# Side-chain changes in an antibody Fv against a HicB family protein

This site on a HicB family protein poses a mixed chemical problem. Its strands, loops and neighbouring helix are rich in carboxylates, with aromatic rings and arginines among them. Covering such a surface strips water from polar groups, and a binder has to repay that cost.

Target sequence: MNAMTYKGYSARVDYDDDDEIFFGRIAGIRDGVSFHSETVAGLKAAFHEAVDDYIETCAKIGKSPQKPYSGNLMLRVDPSVHSKVAMAAEVAGKSLNQWGEEVLREAAEKQIA

Starting Fv: VH: QVQLVQSGAEVKKPGSSVKVSCKASGGTFSKGYVSWVRQAPGQGLEYLGWIIPEYGRAKYNEKFKGRVTITADKSTSTAYMELSSLRSEDTAVYYCARNGPGDYLSPGGAYWGQGTMVTVSS VL: DVVMTQSPLSLPVTLGQPASISCRSSQSVVKHFGINYLYWFQQRPGQSPRRLIYKASNRDSGVPDRFSGSGSGTDFTLKISRVEAEDVGVYYCMQSSHYPYTFGQGTKLEIK

Backbone model:
Amino acid sequence: MNAMTYKGYSARVDYDDDDEIFFGRIAGIRDGVSFHSETVAGLKAAFHEAVDDYIETCAKIGKSPQKPYSGNLMLRVDPSVHSKVAMAAEVAGKSLNQWGEEVLREAAEKQIA
Amino acid sequence: QVQLVQSGAEVKKPGSSVKVSCKASGGTFSKGYVSWVRQAPGQGLEYLGWIIPEYGRAKYNEKFKGRVTITADKSTSTAYMELSSLRSEDTAVYYCARNGPGDYLSPGGAYWGQGTMVTVSS
Amino acid sequence: DVVMTQSPLSLPVTLGQPASISCRSSQSVVKHFGINYLYWFQQRPGQSPRRLIYKASNRDSGVPDRFSGSGSGTDFTLKISRVEAEDVGVYYCMQSSHYPYTFGQGTKLEIK
């Protein structure tokens, strides 16, 4: 919900109590870009440096920097499935997007966890 | 391109100490990890610990009960592993290793030194 | 300590045939960001270890595409789709989710 952003990239952050270090990674791209810091102020700086270094490295090797996923997902489904999904969302008191995201999140997280 | 060059082979007596160096070139030394791993003759790999040179913070495998000290000199891009109170069981090839480019979440072992044979015999 | 158990420990394979190596951890190796802190290394005779796979399934640059890693949590597999003569050596899995970091026992791959 509330994440660091810079030049169109977002960060995920986690604290490691064993190492007493904050870890971060750039969200929503396949390239693995990460950073760390012992302080909050340092973590913001490390994130900005990681984004800048990523963009610069891509330019040097002739690669376009990957962009985060937009969050827009278009699916073509059988009309009967569409009807059932719409009904399920309405019964749950949720928008189609809210209901669909929750289902997709659970399914995806089970597969990659 | 990251390269790791280690100091030469050592022959030591029980009870003494050894200090192995690992000089890095290429990549970012200070923000990454340098790990130490050993391999006794004919045996598998055993993790000793790591250091993040930027913070000067090292983490150790508790098995060694404080016999291992890992340090780094940022000005020379060199990490060191010192093992004290040597025993015959410490005879092994000692490797340094580093994280991959842009991967700061764990040591990872993307690049390895050539290894340093340490022989402990009486 | 997290125990990493490899199977088999000895793997004779006919040239050109597939090979599969299992690695099981005594605890989940999932850590920050839902990432499996699981790695595969190859050690050819007389050489330093070389990383093949990082974070369970990502192939390092320069590693042939016949190598692939899969699995999550506690069960992991390294596959070689077509074994070549240069693949002879010992293969290790390693976890870096729990201190101390630990390796599997190694799997010695040989050509029949």
């Amino acid at each position: 919900m509330n994440a660091m952003t810079y030049k169109g990239y977002s960060a995920r952050v986690d604290y490691d109590d064993d190492d007493e270090i904050f870890f971060g990674r750039i969200a929503g791209i396949r390239d693995g870009v990460s950073f760390h810091s012992e302080t909050v102020a340092g973590l913001k700086a490390a994130f900005h440096e990681a984004v800048d270094d990523y963009i610069e490295t891509c330019a040097k090797i002739g690669k376009s920097p990957q962009k985060p996923y937009s969050g827009n997902l278009m699916l073509r489904v059988d009309p009967s499935v569409h009807s059932k999904v719409a009904m399920a969302a309405e019964v749950a008191g949720k928008s189609l997007n809210q209901w669909g995201e929750e289902v997709l999140r659970e399914a995806a997280e089970k597969q990659i966890a | 391109q990251v390269q790791l060059v280690q100091s030469g082979a050592e022959v030591k007596k029980p009870g003494s100490s050894v200090k192995v160096s690992c000089k890095a070139s290429g990549g970012t030394f200070s923000k990454g990890y340098v790990s130490w791993v050993r391999q006794a003759p004919g045996q598998g790999l055993e993790y000793l610990g790591w250091i993040i040179p930027e913070y000067g913070r090292a983490k150790y495998n508790e098995k060694f009960k404080g016999r291992v000290t890992i340090t780094a000199d940022k000005s020379t891009s060199t990490a060191y592993m010192e093992l004290s109170s040597l025993r015959s069981e410490d005879t092994a090839v000692y490797y340094c290793a580093r994280n991959g480019p842009g991967d700061y979440l764990s040591p990872g072992g993307a690049y390895w030194g050539q290894g340093t044979m340490v022989t402990v015999s009486s | 300590d997290v125990v990493m158990t490899q199977s088999p420990l000895s793997l004779p394979v006919t040239l050109g045939q597939p090979a599969s190596i299992s690695c099981r951890s005594s605890q989940s190796v999932v850590k920050h960001f839902g990432i499996n802190y699981l790695y595969w290394f190859q050690q050819r005779p007389g050489q330093s270890p070389r990383r093949l796979i990082y974070k369970a399934s990502n192939r390092d640059s320069g590693v042939p595409d016949r190598f692939s890693g899969s699995g999550s949590g506690t069960d992991f597999t390294l596959k070689i789709s077509r074994v070549e003569a240069e693949d002879v050596g010992v293969y290790y899995c390693m976890q870096s989710s729990h201190y101390p970091y630990t390796f599997g026992q190694g799997t010695k791959l040989e050509i029949k």

All structures and binding outcomes here are computational predictions, and none comes from an assay. Numbering is sequential along each chain. Binder residues carry the label VH or VL, and unlabelled residues belong to the target.

## VH K31G and VH Y55P

With VH K31G and VH Y55P, predicted affinity falls far below that of the starting design. Originally, VH Lys31 forms a salt bridge with Glu49, while VH Tyr55 hydrogen-bonds to His36 and lies against Ile21 and the stretch from His36 to Glu38. The candidate has no reliable pose, plausibly because glycine and proline can supply neither the charge nor the ring.

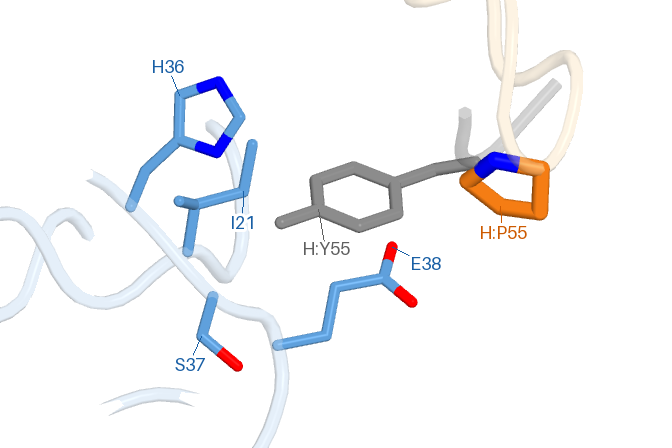
VH Y55P is overlaid on the earlier pose, with the old side chain gray, the new one orange, and target Ile21, His36, Ser37 and Glu38 blue. These views use one predicted model apiece and draw its polar contacts as dashes; the description keeps to bonds found in a majority of the models.

## VH K31H and VH Y104W

Pairing VH K31H with VH Y104W makes the modelled interaction much weaker. VH Tyr104 normally rests along Ser34, Phe35 and His36. Tryptophan may be too bulky there, and a mostly neutral histidine is a poor salt-bridge partner for Glu49, but the new complex is too uncertain to confirm either idea.

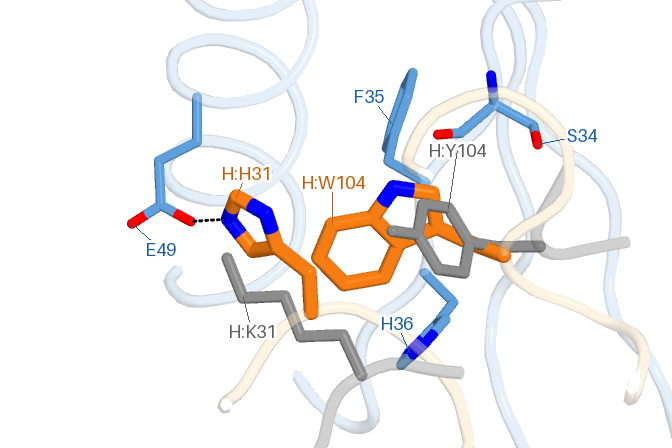
VH Y104W and VH K31H appear with target Ser34, Phe35, His36 and Glu49.

## VH R57Y and VL G34Y

The candidate carrying VH R57Y and VL G34Y comes out far behind in the prediction. VH Arg57 pairs with Glu20 and Glu38 and hydrogen-bonds to the Asp19 backbone, whereas VL Gly34 has no lasting contact. No dependable pose emerges. Lost charge beside the acids or added bulk in the VL loop could be responsible.

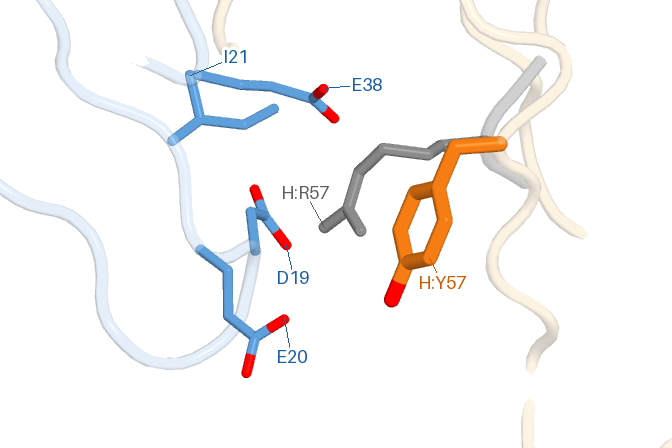
VH R57Y is superimposed on the earlier pose beside target Asp19, Glu20, Ile21 and Glu38.

## VH R57K and VL F33E

Predicted affinity decreases sharply with VH R57K and VL F33E. VL Phe33 covers a patch spanning two strands, Arg12 to Asp14 and Phe23 to Arg25. Glutamate removes that flat face and would bring negative charge near Asp14, which may be why the candidate cannot be placed with confidence.

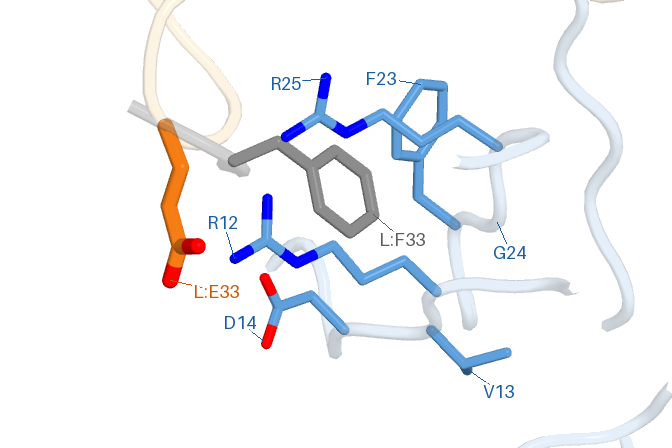
VL F33E is shown with target Arg12 to Asp14 and Phe23 to Arg25.

## VH Y33F and VH G102L

With VH Y33F and VH G102L, predicted affinity increases over the starting design. VH Gly102 holds Ser34 through backbone hydrogen bonds. Leucine keeps these and extends a side chain onto Asp53, Tyr54 and Thr57 of the helix. Meanwhile VH Phe33 settles against His36, which the tyrosine only grazed.

Extra buried nonpolar surface is a likely reason, though neither change is tested alone. Both are carried forward in the best design so far.

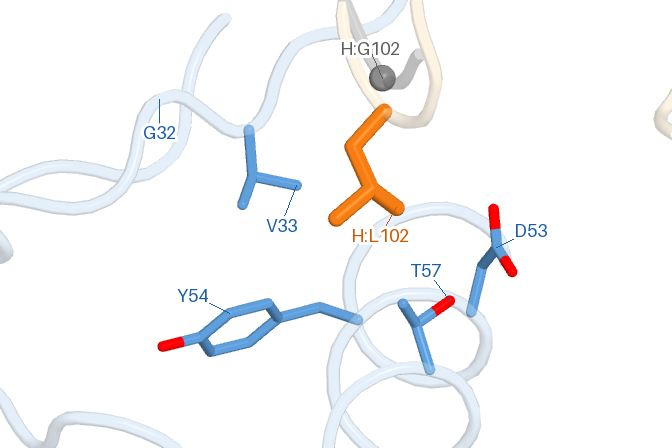
VH G102L is shown with target Gly32, Val33, Asp53, Tyr54 and Thr57.

## VH L102T and VL F33Q

An Fv with VH L102T and VL F33Q is expected to be a much weaker binder than the best design so far. Polar groups replace both the leucine on the helix and the ring over the strands, and the pose becomes uncertain. Glutamine is neutral, so lost packing is a likelier cause than charge repulsion.

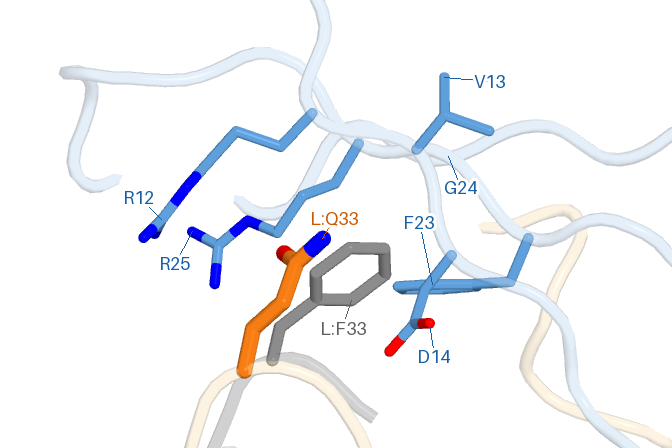
VL F33Q appears beside target Arg12 to Asp14 and Phe23 to Arg25.

## VH F33Y and VH L102F

The modelled interaction gets much weaker when VH F33Y accompanies VH L102F. VH Phe102 retains the Ser34 bonds and helix contacts and also reaches Val33, while VL Ile35 gains contact with Arg25. The restored VH Tyr33 only brushes Phe23 and His36. These small shifts do not explain so large a loss.

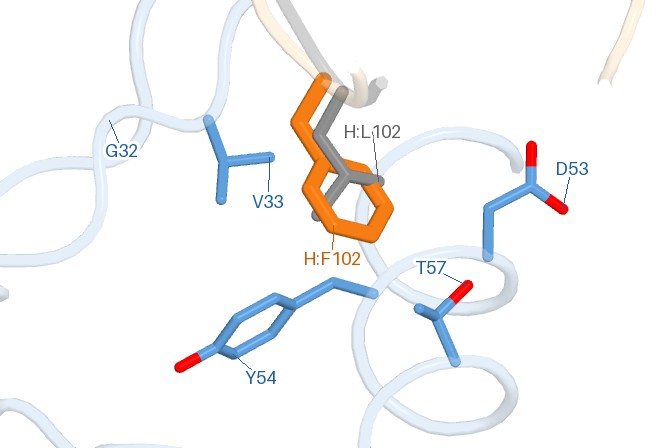
VH L102F is drawn among target Gly32, Val33, Asp53, Tyr54 and Thr57.

## VH I52V and VL I35N

Together, VH I52V and VL I35N are predicted to be harmful. Valine still touches His36, as isoleucine does, but VL Asn35 gives up a marginal contact with Arg25, and VH Arg57 no longer rests on Ile21. Looser packing at these places may add up.

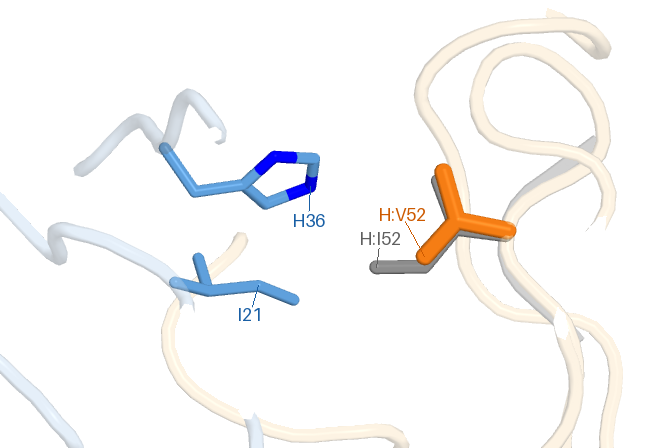
VH I52V is shown next to target Ile21 and His36.

## VH R57K and VL F33R

Combining VH R57K with VL F33R greatly decreases predicted affinity. VH Lys57 keeps the Glu38 salt bridge and bonds to the backbones of Asp19 and Glu20. VL Arg33 pairs with Asp14, but sits close to the like-charged Arg12 and abandons most of the patch that the ring covers.

Elsewhere, VL His32 loses its bond to Asp14, VH Leu102 a bond to Ser34, and VH Phe33 its contact with His36. New contacts from VH Tyr104 to Asp53 and VH Leu105 to His36 apparently do not compensate.

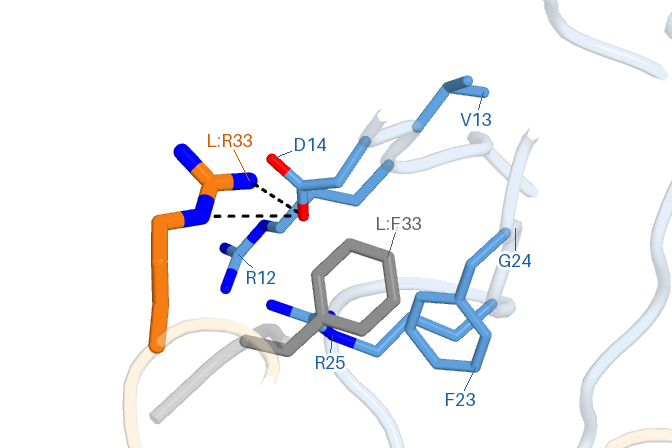
VL F33R is drawn with target Arg12 to Asp14 and Phe23 to Arg25.

## VH K31N and VH K59R

The pair VH K31N and VH K59R is predicted to be harmless, but offers no gain and is not kept. VH Asn31 preserves the backbone hydrogen bond to His36 without the Glu49 salt bridge. VH Arg59 still pairs with Asp19 but drops the bond to the Asp18 backbone, and VH Arg57 leaves Ile21. The Glu49 bridge therefore seems dispensable in this setting.

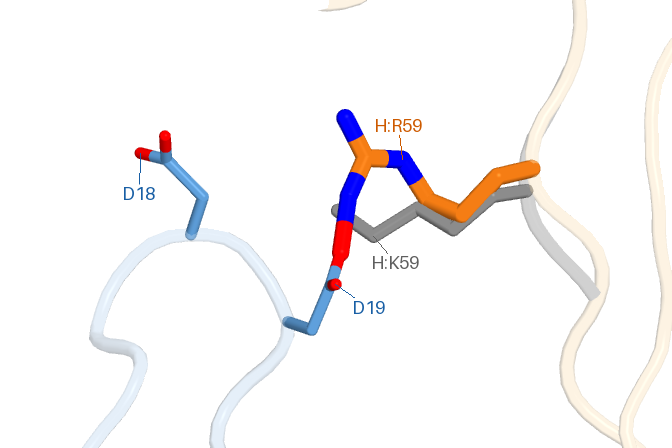
VH K59R appears with target Asp18 and Asp19.

## VH I52N and VH Y55F

VH I52N with VH Y55F puts the candidate far behind in the prediction. Both original residues lean on His36, and the tyrosine also hydrogen-bonds to its side chain and backbone. No trustworthy pose remains. The missing hydroxyl, the polar replacement for isoleucine, or both may undo the fit around His36.

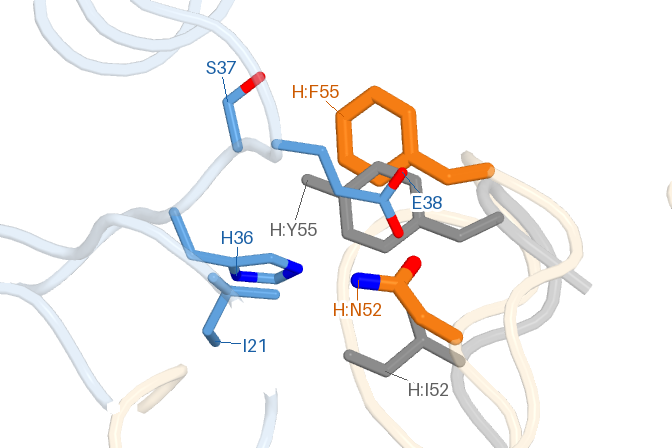
VH Y55F and VH I52N are shown with target Ile21, His36, Ser37 and Glu38.

## VH K31H and VH D103M

A much weaker binder is expected from VH K31H and VH D103M. VH Lys31 engages His36 and Glu49, while VH Asp103 only skims Ser34, and the candidate's placement is unresolved. Since asparagine appears tolerated at VH position 31, lost charge alone is an unlikely explanation. Histidine may fit badly, or the aspartate may help shape its own loop.

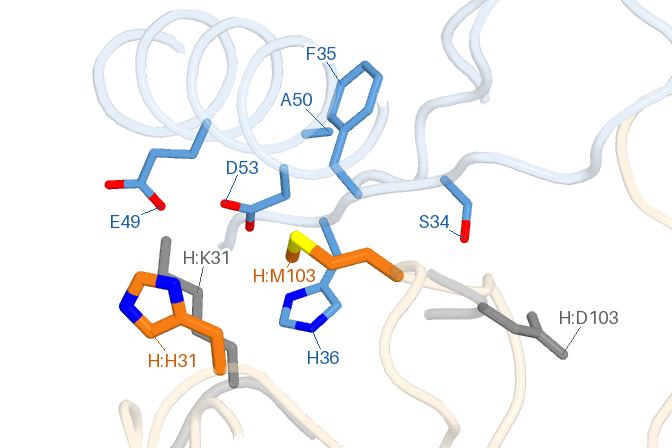
VH K31H and VH D103M appear with target Ser34 to His36, Glu49, Ala50 and Asp53.

## VH I52T and VH L102T

Introducing VH I52T and VH L102T weakens the modelled interaction severely. Threonine is shorter and more polar than the isoleucine on His36 or the leucine on the helix. It probably fills these spaces poorly, although there is no reliable pose to inspect.

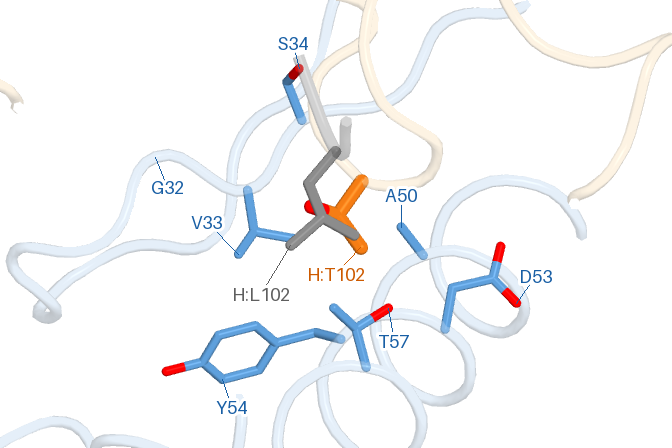
VH L102T is shown with target Gly32 to Ser34, Ala50, Asp53, Tyr54 and Thr57.

## VH I52H and VH Y55R

Predicted affinity drops steeply with VH I52H and VH Y55R. The original isoleucine and tyrosine both fit against His36, and their replacements yield no well-defined complex. Arginine could in principle pair with Glu38, so the result suggests that shape matters more here than added positive charge.

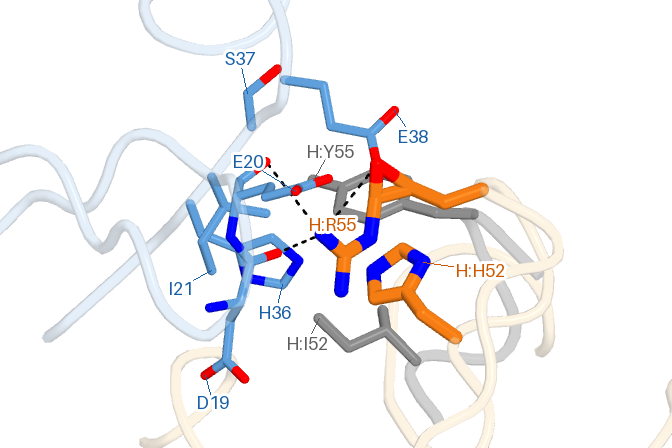
VH Y55R and VH I52H are drawn with target Asp19 to Ile21 and His36 to Glu38.

## VH K59R and VH Y104N

The combination of VH K59R and VH Y104N is predicted to be very harmful. VH Arg59 maintains the links to Asp18 and Asp19. VH Asn104 keeps the backbone bond to Ser34 and touches Phe35 and His36, where tyrosine touches Ser34 and Phe35, and VL Ile35 picks up Arg25.

The contacts do not account for the loss. Because VH K59R was tolerated in another pair, suspicion falls on the missing ring.

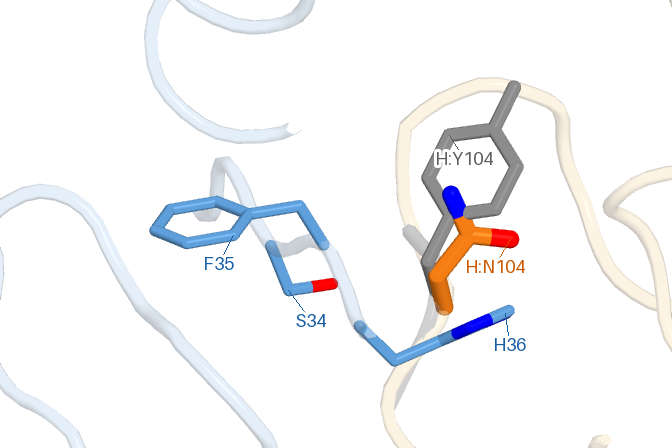
VH Y104N appears alongside target Ser34, Phe35 and His36.

## VH R57K and VH S106G

The candidate with VH R57K and VH S106G comes out ahead in the prediction, and both changes are kept. Lysine preserves arginine's contacts with Asp19, Ile21 and Glu38 and adds a hydrogen bond to the Glu20 backbone. Neither serine nor glycine at VH position 106 makes a persistent contact, so any effect there is presumably through loop conformation.

The credit cannot be divided. The result does suggest that the earlier losses involving VH R57K stem from replacing VL Phe33.

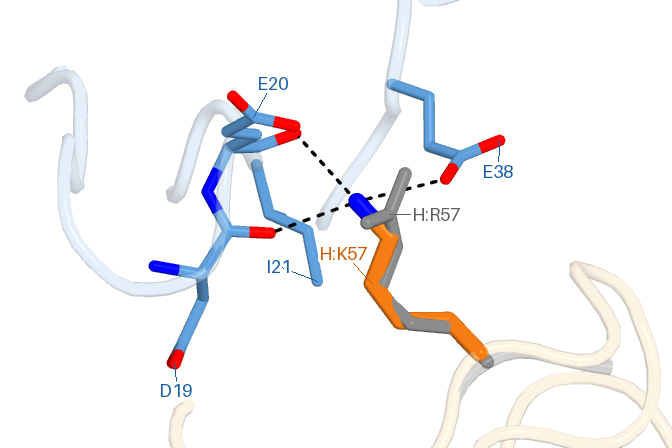
VH R57K is shown with target Asp19, Glu20, Ile21 and Glu38.

## What this target wants from a binder

The best design overall carries VH Y33F, R57K, G102L and S106G. Its interface is confidently modelled, and it is expected to be a much stronger binder than the start.

Final Fv: VH: QVQLVQSGAEVKKPGSSVKVSCKASGGTFSKGFVSWVRQAPGQGLEYLGWIIPEYGKAKYNEKFKGRVTITADKSTSTAYMELSSLRSEDTAVYYCARNGPLDYLGPGGAYWGQGTMVTVSS VL: DVVMTQSPLSLPVTLGQPASISCRSSQSVVKHFGINYLYWFQQRPGQSPRRLIYKASNRDSGVPDRFSGSGSGTDFTLKISRVEAEDVGVYYCMQSSHYPYTFGQGTKLEIK

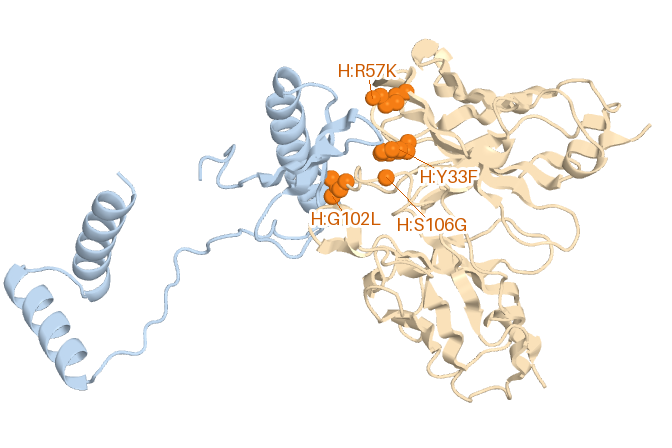
The whole final complex has the target in pale blue, the binder in pale orange, and side chains that differ from the start as orange spheres.

The predictions favor a binder that hydrogen-bonds to the strand from Ser34 to His36 and surrounds it with nonpolar side chains. VH Leu102 and VH Tyr104 hold Ser34 through their backbones, with the leucine reaching the helix and VH Leu105 covering Phe23. His36 is met by aromatic VH Phe33, aliphatic VH Ile52 and hydrogen-bonding VH Tyr55. On the neighbouring strands, the flat ring of VL Phe33 is preferred.

Around the acids, the favored design uses positive charges and hydrogen-bond donors: VH Lys57 at Glu38, VH Lys59 and VL Tyr99 near Asp19, VL Lys31 at Asp16, and VL His32 at Asp14 and Asp16. VH positions 31 and 59 also accept asparagine and arginine, respectively.

Because the changes come in pairs, rules for single positions remain inferences. Within that limit, the predictions argue against polar or charged residues at VL 33, smaller or polar residues at VH 52, threonine or phenylalanine at VH 102, and replacing the tyrosines at VH 55 and VH 104.